Client: The target is the CI repressor from Paracoccaceae: MSYVAKIIAVFGGVRPMARTIGQPVSTVQSWKDRESIPDECKVEVLLCANRLGLGIVREDFFPTLPEDQQGAA

The starting antibody Fv, with its heavy chain (HC) and light chain (LC) each numbered sequentially, is: VH: EVQLVQSGAEVKKPGESLKISCKGSGYTFTSYDIGWVRQMPGKGLEWMGFIDIELSVINYAPSFQGQVTISADKSISTAYLQWSSLKASDTAMYYCARREDDDDYGALDSWGQGTLVTVSS VL: DIQMTQSPSSLSASVGDRVTITCRASQSSDLLLAWYQQKPGKAPKLLIYAASSLQSGVPSRFSGSGSGTDFTLTISSLQPEDFATYYCQQQEAAFLTFGQGTKVEIK

Predicted starting complex, target first:
Amino acid sequence: MSYVAKIIAVFGGVRPMARTIGQPVSTVQSWKDRESIPDECKVEVLLCANRLGLGIVREDFFPTLPEDQQGAA
Amino acid sequence: EVQLVQSGAEVKKPGESLKISCKGSGYTFTSYDIGWVRQMPGKGLEWMGFIDIELSVINYAPSFQGQVTISADKSISTAYLQWSSLKASDTAMYYCARREDDDDYGALDSWGQGTLVTVSS
Amino acid sequence: DIQMTQSPSSLSASVGDRVTITCRASQSSDLLLAWYQQKPGKAPKLLIYAASSLQSGVPSRFSGSGSGTDFTLTISSLQPEDFATYYCQQQEAAFLTFGQGTKVEIK
């Protein structure tokens, strides 16, 4: 499960997120496809989320360990 | 074919807990978000929150944050709305509705029939 | 926060009339606006999504238009089954907001 997909879902989807953070839809879609948000963009995404009270924290940009390495069932 | 079937009407007293359900059928349940909408008697529609079924991400409307719990069970294609302690002001019709996951338009394209919750002594 | 204001709050009309309902957003909105119809005792039904796209199965007498902050639902020739309450709805980020509703009644 991609951390990028979760952050996008918190913003309400690719297009709502793009509008909110002031990025092209194609840019946010590429983040989803690559499963990575560029480091230089993470701060602005976090600041936008905080401004809207969306509950995203710095740790949400840190990839979680694969589920098989976490001992998850 | 798409159906959202909600649990039946509830008559409750203040302070009691309640969990109402919304079962989806006729579509891939994990491909859609489920939202809950409140309608108080004689009033308009109020969005309460969404759950992204696939990712288990929950977005609450600010006025409902901490007042209700939204959850789902993917194995039985069912979403839930839950109160730990009902108030008389929770008396309302509660609808579930779906929108496509990643939907750019935010539209609720299928709705459950509603669950009337009455909270009175 | 986007606030949605519908006008009018109610109207009376006759079968065959052209009916126009407006919805004003407090902030500019692109294609994230929808319209719903609700009859008494029934769940709402989606009519229009993306401001102007007609939902499958909805009669062509319903149309949506507008951009920015001002949006309009039009019923070109009112039918007996169209007497209902109509709501607009918008999304900003993860948040949905409904207008307060417009009741269309028989004159």

Consultant: All structures and outcomes here are computed predictions, and none has been confirmed by experiment.

Client: What do LC S29T, L32V and F95L do? Ser29 grazes the target's Arg19, Leu32 rests against it, and Phe95 lies on target Leu54.

Consultant: The set is predicted to be damaging, and no reliable pose emerges. Shorter or smaller side chains at 32 and 95 may lose hydrophobic contact, but the mutations cannot be separated.

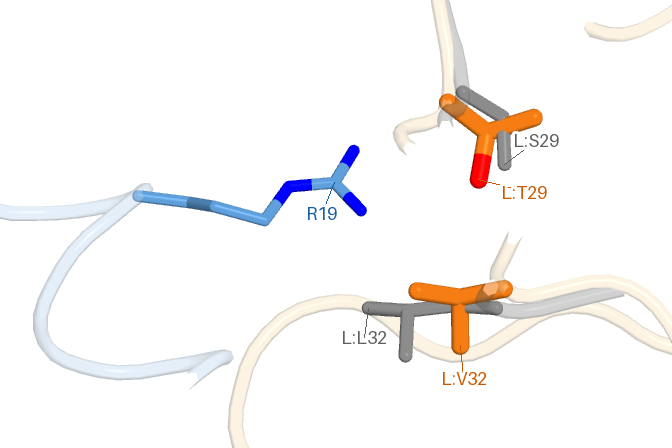
LC L32V and S29T laid onto the parent's pose near Arg19, with old side chains gray, new ones orange and target residues blue. Each close-up shows one of several predicted models, with close polar atoms joined by dashes; the text goes by what most predictions agree on, which may be fewer bonds.

Client: What about HC L55S with LC D30A and A94H? Leu55 covers target Met1 and Ala5, Asp30 brushes Arg19, and Ala94 hydrogen-bonds to Phe11, backbone to backbone.

Consultant: These are also predicted to be damaging, leaving the placement uncertain. Serine may cover that nonpolar patch poorly, though the other mutations could contribute.

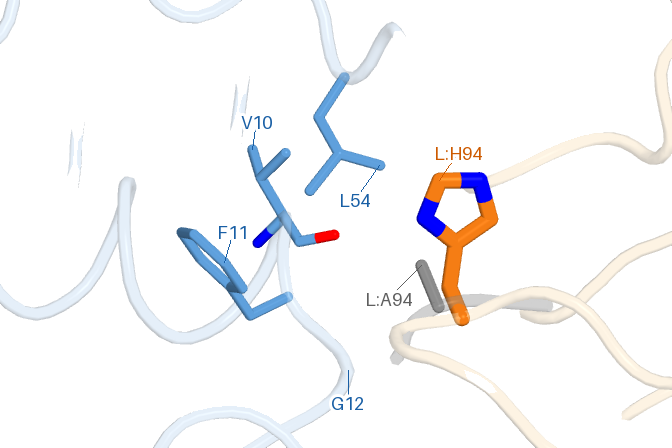
LC A94H with target Val10, Phe11, Gly12 and Leu54.

Client: And LC A94V alone, at that same backbone bond?

Consultant: It is predicted to be tolerated, with no real gain, so the parent stays. Valine keeps the bond, which needs no side-chain atoms, and adds contact with target Gly12.

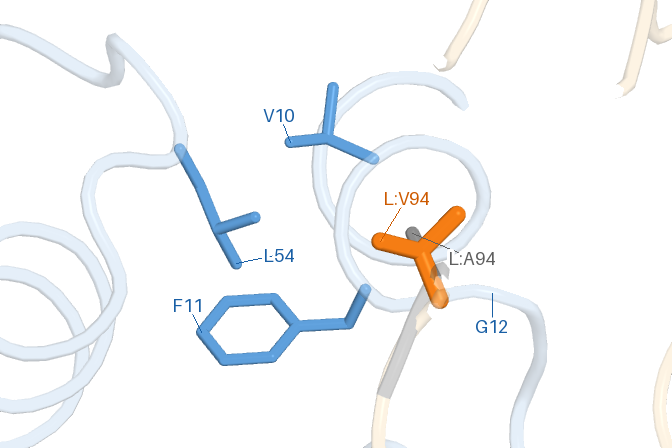
LC A94V with target Val10, Phe11, Gly12 and Leu54.

Client: Suppose LC A94L comes with S29E and A93Y? Besides the contacts of Ser29 and Ala94, Ala93 lightly touches target Phe11, Gly12, Pro16, Thr20 and Leu52.

Consultant: That round is predicted to be damaging, with no dependable complex. Alanine's close surroundings suggest too little room for tyrosine.

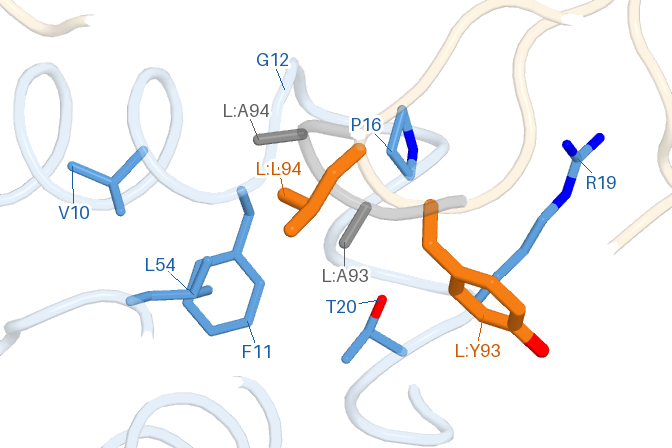
LC A93Y and A94L near target Phe11, Gly12, Pro16 and Thr20.

Client: How do HC L55G and D102Y fare with LC S29N? Leu55 sits on Met1 and Ala5, Ser29 skims Arg19, and Asp102 forms a salt bridge with target Lys32.

Consultant: Together they are predicted to be damaging, and the pose is unresolved. Losing either the leucine's packing or the charge pair could explain it.

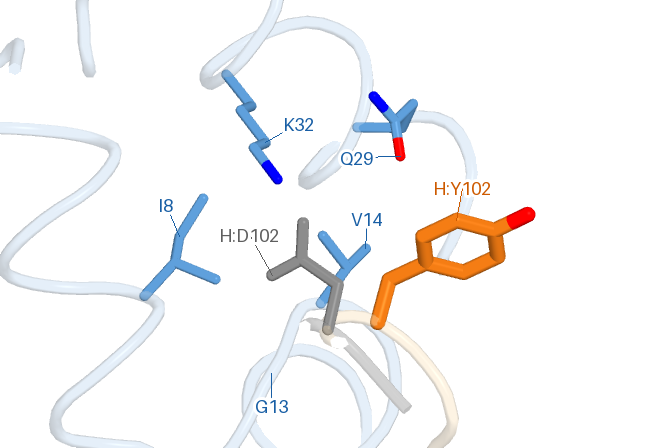
HC D102Y near target Gly13, Val14, Gln29 and Lys32.

Client: What about HC D104S? This CDR-H3 aspartate packs against target Arg15 and pairs with its charge.

Consultant: Even alone, it is predicted to be damaging, with no trustworthy pose. Serine is shorter and neutral, so the aspartate's reach or charge probably matters.

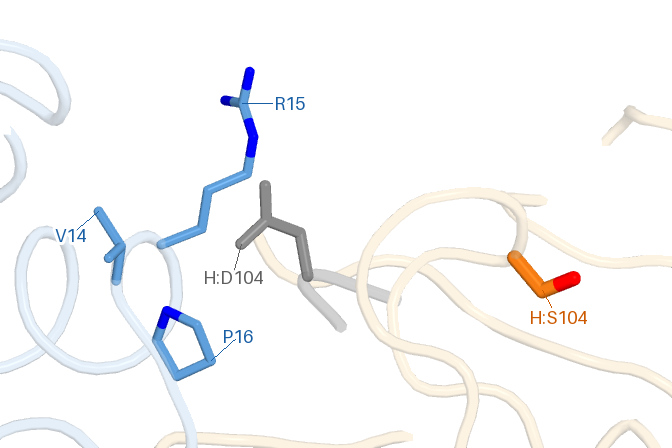
HC D104S laid onto the parent's pose beside target Val14, Arg15 and Pro16.

Client: And HC D52H, in CDR-H2, where the aspartate only just reaches target Ala9?

Consultant: This is predicted to be strongly advantageous and becomes the parent. Histidine packs onto Ala9. A ring probably suits that helix's exposed methyl group better than a carboxylate, which is costly to strip of water.

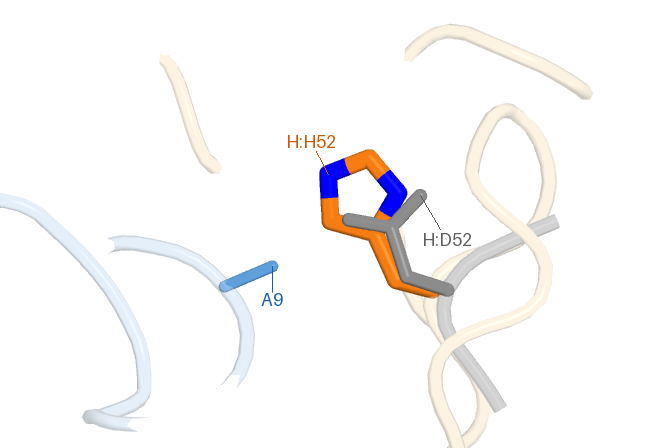
HC D52H beside target Ala9.

Client: What happens with HC V57I and LC A94I? Val57 rests on target Ala9 and Val10, and Ala94 has its backbone bond to Phe11.

Consultant: The pair is predicted to be severely damaging, without a credible placement. Both add bulk, so crowding at either site is plausible.

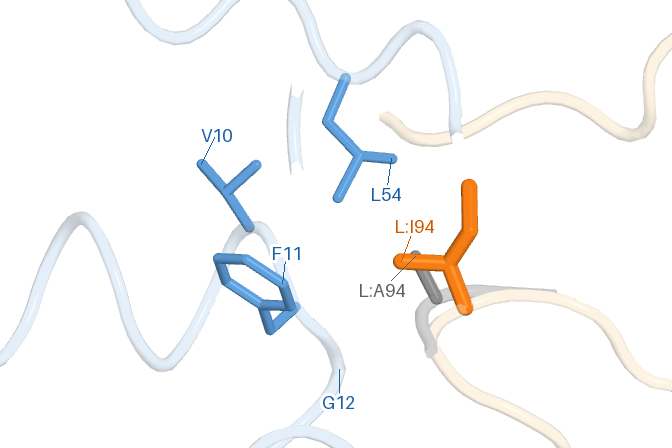
LC A94I with target Val10, Phe11, Gly12 and Leu54.

Client: How about LC S28W, S29V and A94V? Ser28 hydrogen-bonds to Arg19 through its backbone, Ser29 grazes that arginine, and Ala94 bonds to Phe11.

Consultant: The combination is predicted to be advantageous and is carried forward. Trp28 keeps the backbone bond, Val29 has no lasting contact, and Val94 trades its bond for packing on target Phe11, Pro16, Leu52 and Leu54.

The interface also shifts. LC Gln27 gains a hydrogen bond to Arg19, LC Asp30 pairs with Arg15, and HC Asn59 moves its bond from the backbone of Ala9 to that of Val10. LC Leu32 leaves Pro16, and LC Gln91 loses its bond to Gly12. Filling the hydrophobic patch may help, but A94V alone was neutral on an earlier parent, so the credit belongs to the set.

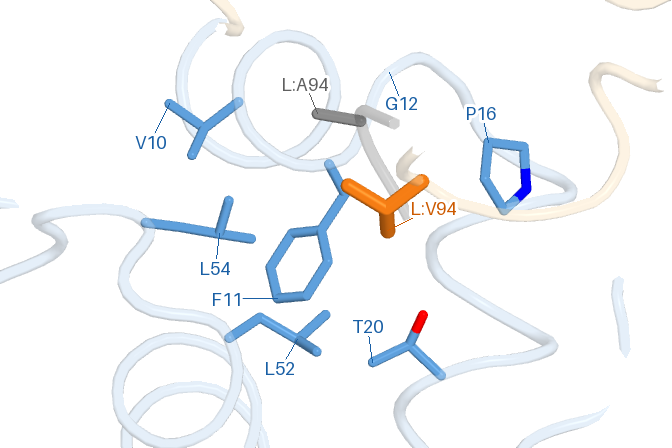
LC A94V among target Phe11, Pro16, Leu52 and Leu54.

Client: What of HC L55T with LC E92W and F95I? Leu55 now touches target Met1, Ala5 and Lys6, Glu92 has a salt bridge to Arg15, and Phe95 covers Leu52 and Leu54.

Consultant: They are predicted to be very damaging, and no convincing pose remains. Two hydrophobic contacts are altered while a bulky ring replaces a charge, and any of these could be responsible.

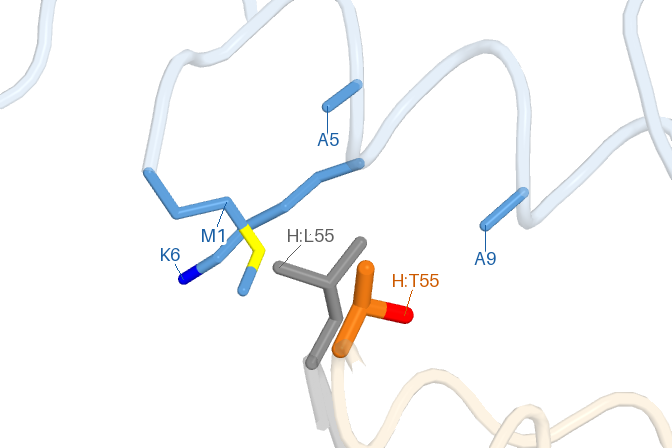
HC L55T near target Met1, Ala5, Lys6 and Ala9.

Client: And HC H52D with LC V94P? His52 lies on Ala9, and Val94 on Phe11, Pro16, Leu52 and Leu54.

Consultant: This pair is predicted to be heavily damaging, with the binding mode undetermined. Undoing the histidine gain probably hurts, and proline may also distort CDR-L3.

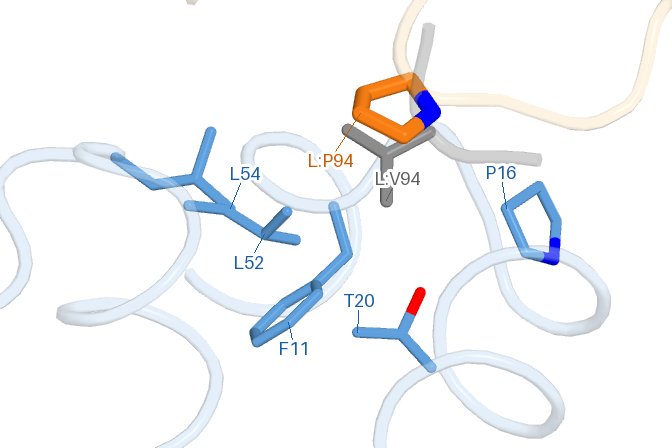
LC V94P among target Phe11, Pro16, Leu52 and Leu54.

Client: What does HC Y105H do, where the tyrosine brushes target Arg15?

Consultant: It is predicted to be tolerated, and the parent is unchanged. Histidine makes no stable contact, while LC Glu92 gains packing on Arg19. The tyrosine seems to contribute little in this parent.

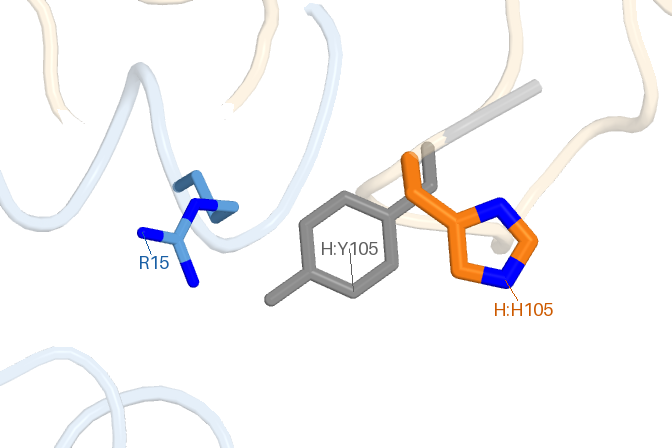
HC Y105H near target Arg15.

Client: How about HC E54K and LC E92S? Glu54 scarcely meets target Met1, and Glu92 pairs with Arg15.

Consultant: These are predicted to be advantageous, giving a new parent. Lys54 holds no steady contact, Ser92 hydrogen-bonds to Arg19, and HC Phe50 settles on Gly12. The lost salt bridge is apparently dispensable, perhaps because other acidic residues lie near Arg15. Neither mutation can be credited separately.

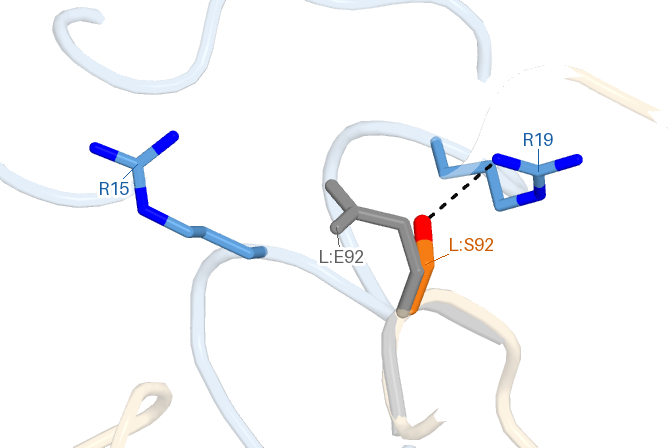
LC E92S with target Arg15 and Arg19.

Client: What about HC N59G and D101G? Asn59 bonds to the backbone of target Val10, while Asp101 has no regular contact.

Consultant: The pair is predicted to be tolerated but is not kept. Neither glycine engages the target, and HC Phe50 comes off Gly12, so the lost contacts appear nonessential.

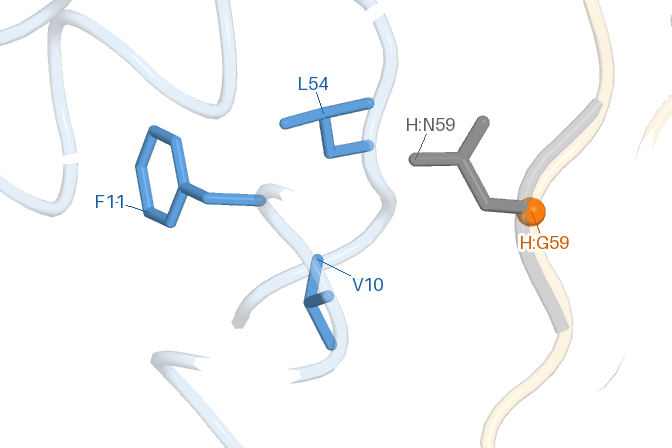
HC N59G near target Val10, Phe11 and Leu54.

Client: And HC N59G with A107G and L108F? Asn59 has that same bond, and the other two, in CDR-H3, make no sustained target contact.

Consultant: This set is predicted to be advantageous and is kept. None of the new residues touches the target steadily, and Phe50 again leaves Gly12. The contacts do not explain the gain, though a change in how CDR-H3 is supported might.

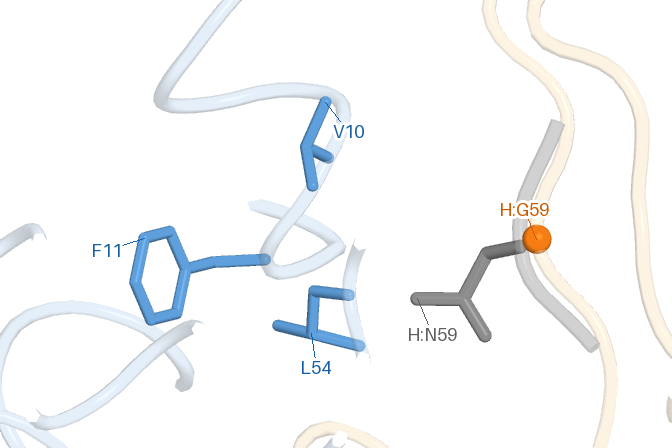
HC N59G beside target Val10, Phe11 and Leu54.

Client: Which design is best overall?

Consultant: That one, with a confidently modelled interface and a large predicted improvement over the start. It carries HC D52H, E54K, N59G, A107G and L108F, plus LC S28W, S29V, E92S and A94V: VH: EVQLVQSGAEVKKPGESLKISCKGSGYTFTSYDIGWVRQMPGKGLEWMGFIHIKLSVIGYAPSFQGQVTISADKSISTAYLQWSSLKASDTAMYYCARREDDDDYGGFDSWGQGTLVTVSS VL: DIQMTQSPSSLSASVGDRVTITCRASQWVDLLLAWYQQKPGKAPKLLIYAASSLQSGVPSRFSGSGSGTDFTLTISSLQPEDFATYYCQQQSAVFLTFGQGTKVEIK

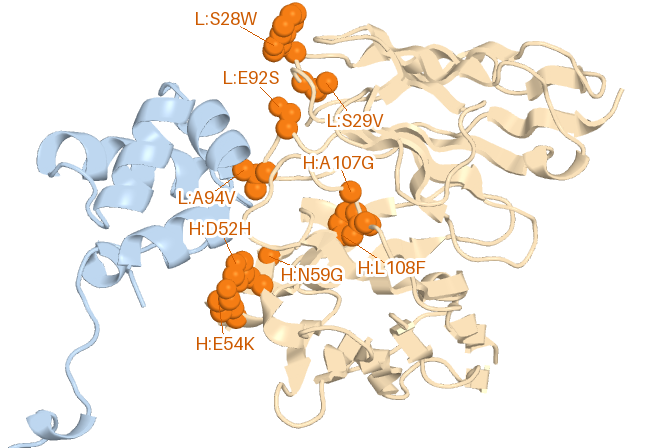
The whole final complex, with the target pale blue, the binder pale orange and side chains that differ from the start as orange spheres.

Client: What does this target want from a binder?

Consultant: The predictions favor nonpolar cover on two patches. HC His52, Leu55 and Val57 lie across target Met1, Ala5, Lys6, Ala9 and Val10, with histidine at 52 the clearest single gain. LC Val94 and Phe95 cover target Phe11, Leu52 and Leu54.

The target's basic residues draw acidic or hydrogen-bonding partners. HC Asp102 pairs with Lys32. HC Asp104 packs on Arg15 and now bonds to the backbone there and at Val14, with HC Tyr105 and LC Leu32 also against Arg15. LC Gln27, Ser92 and the Trp28 backbone hold Arg19.

The best-supported choices to avoid are aspartate at HC 52 and serine at HC 104. The predictions also disfavor shrinking HC Leu55, replacing HC Asp102 or LC Phe95, enlarging HC Val57 or LC Ala93, and using proline or anything larger than valine at LC 94, though those cautions rest on combined mutations.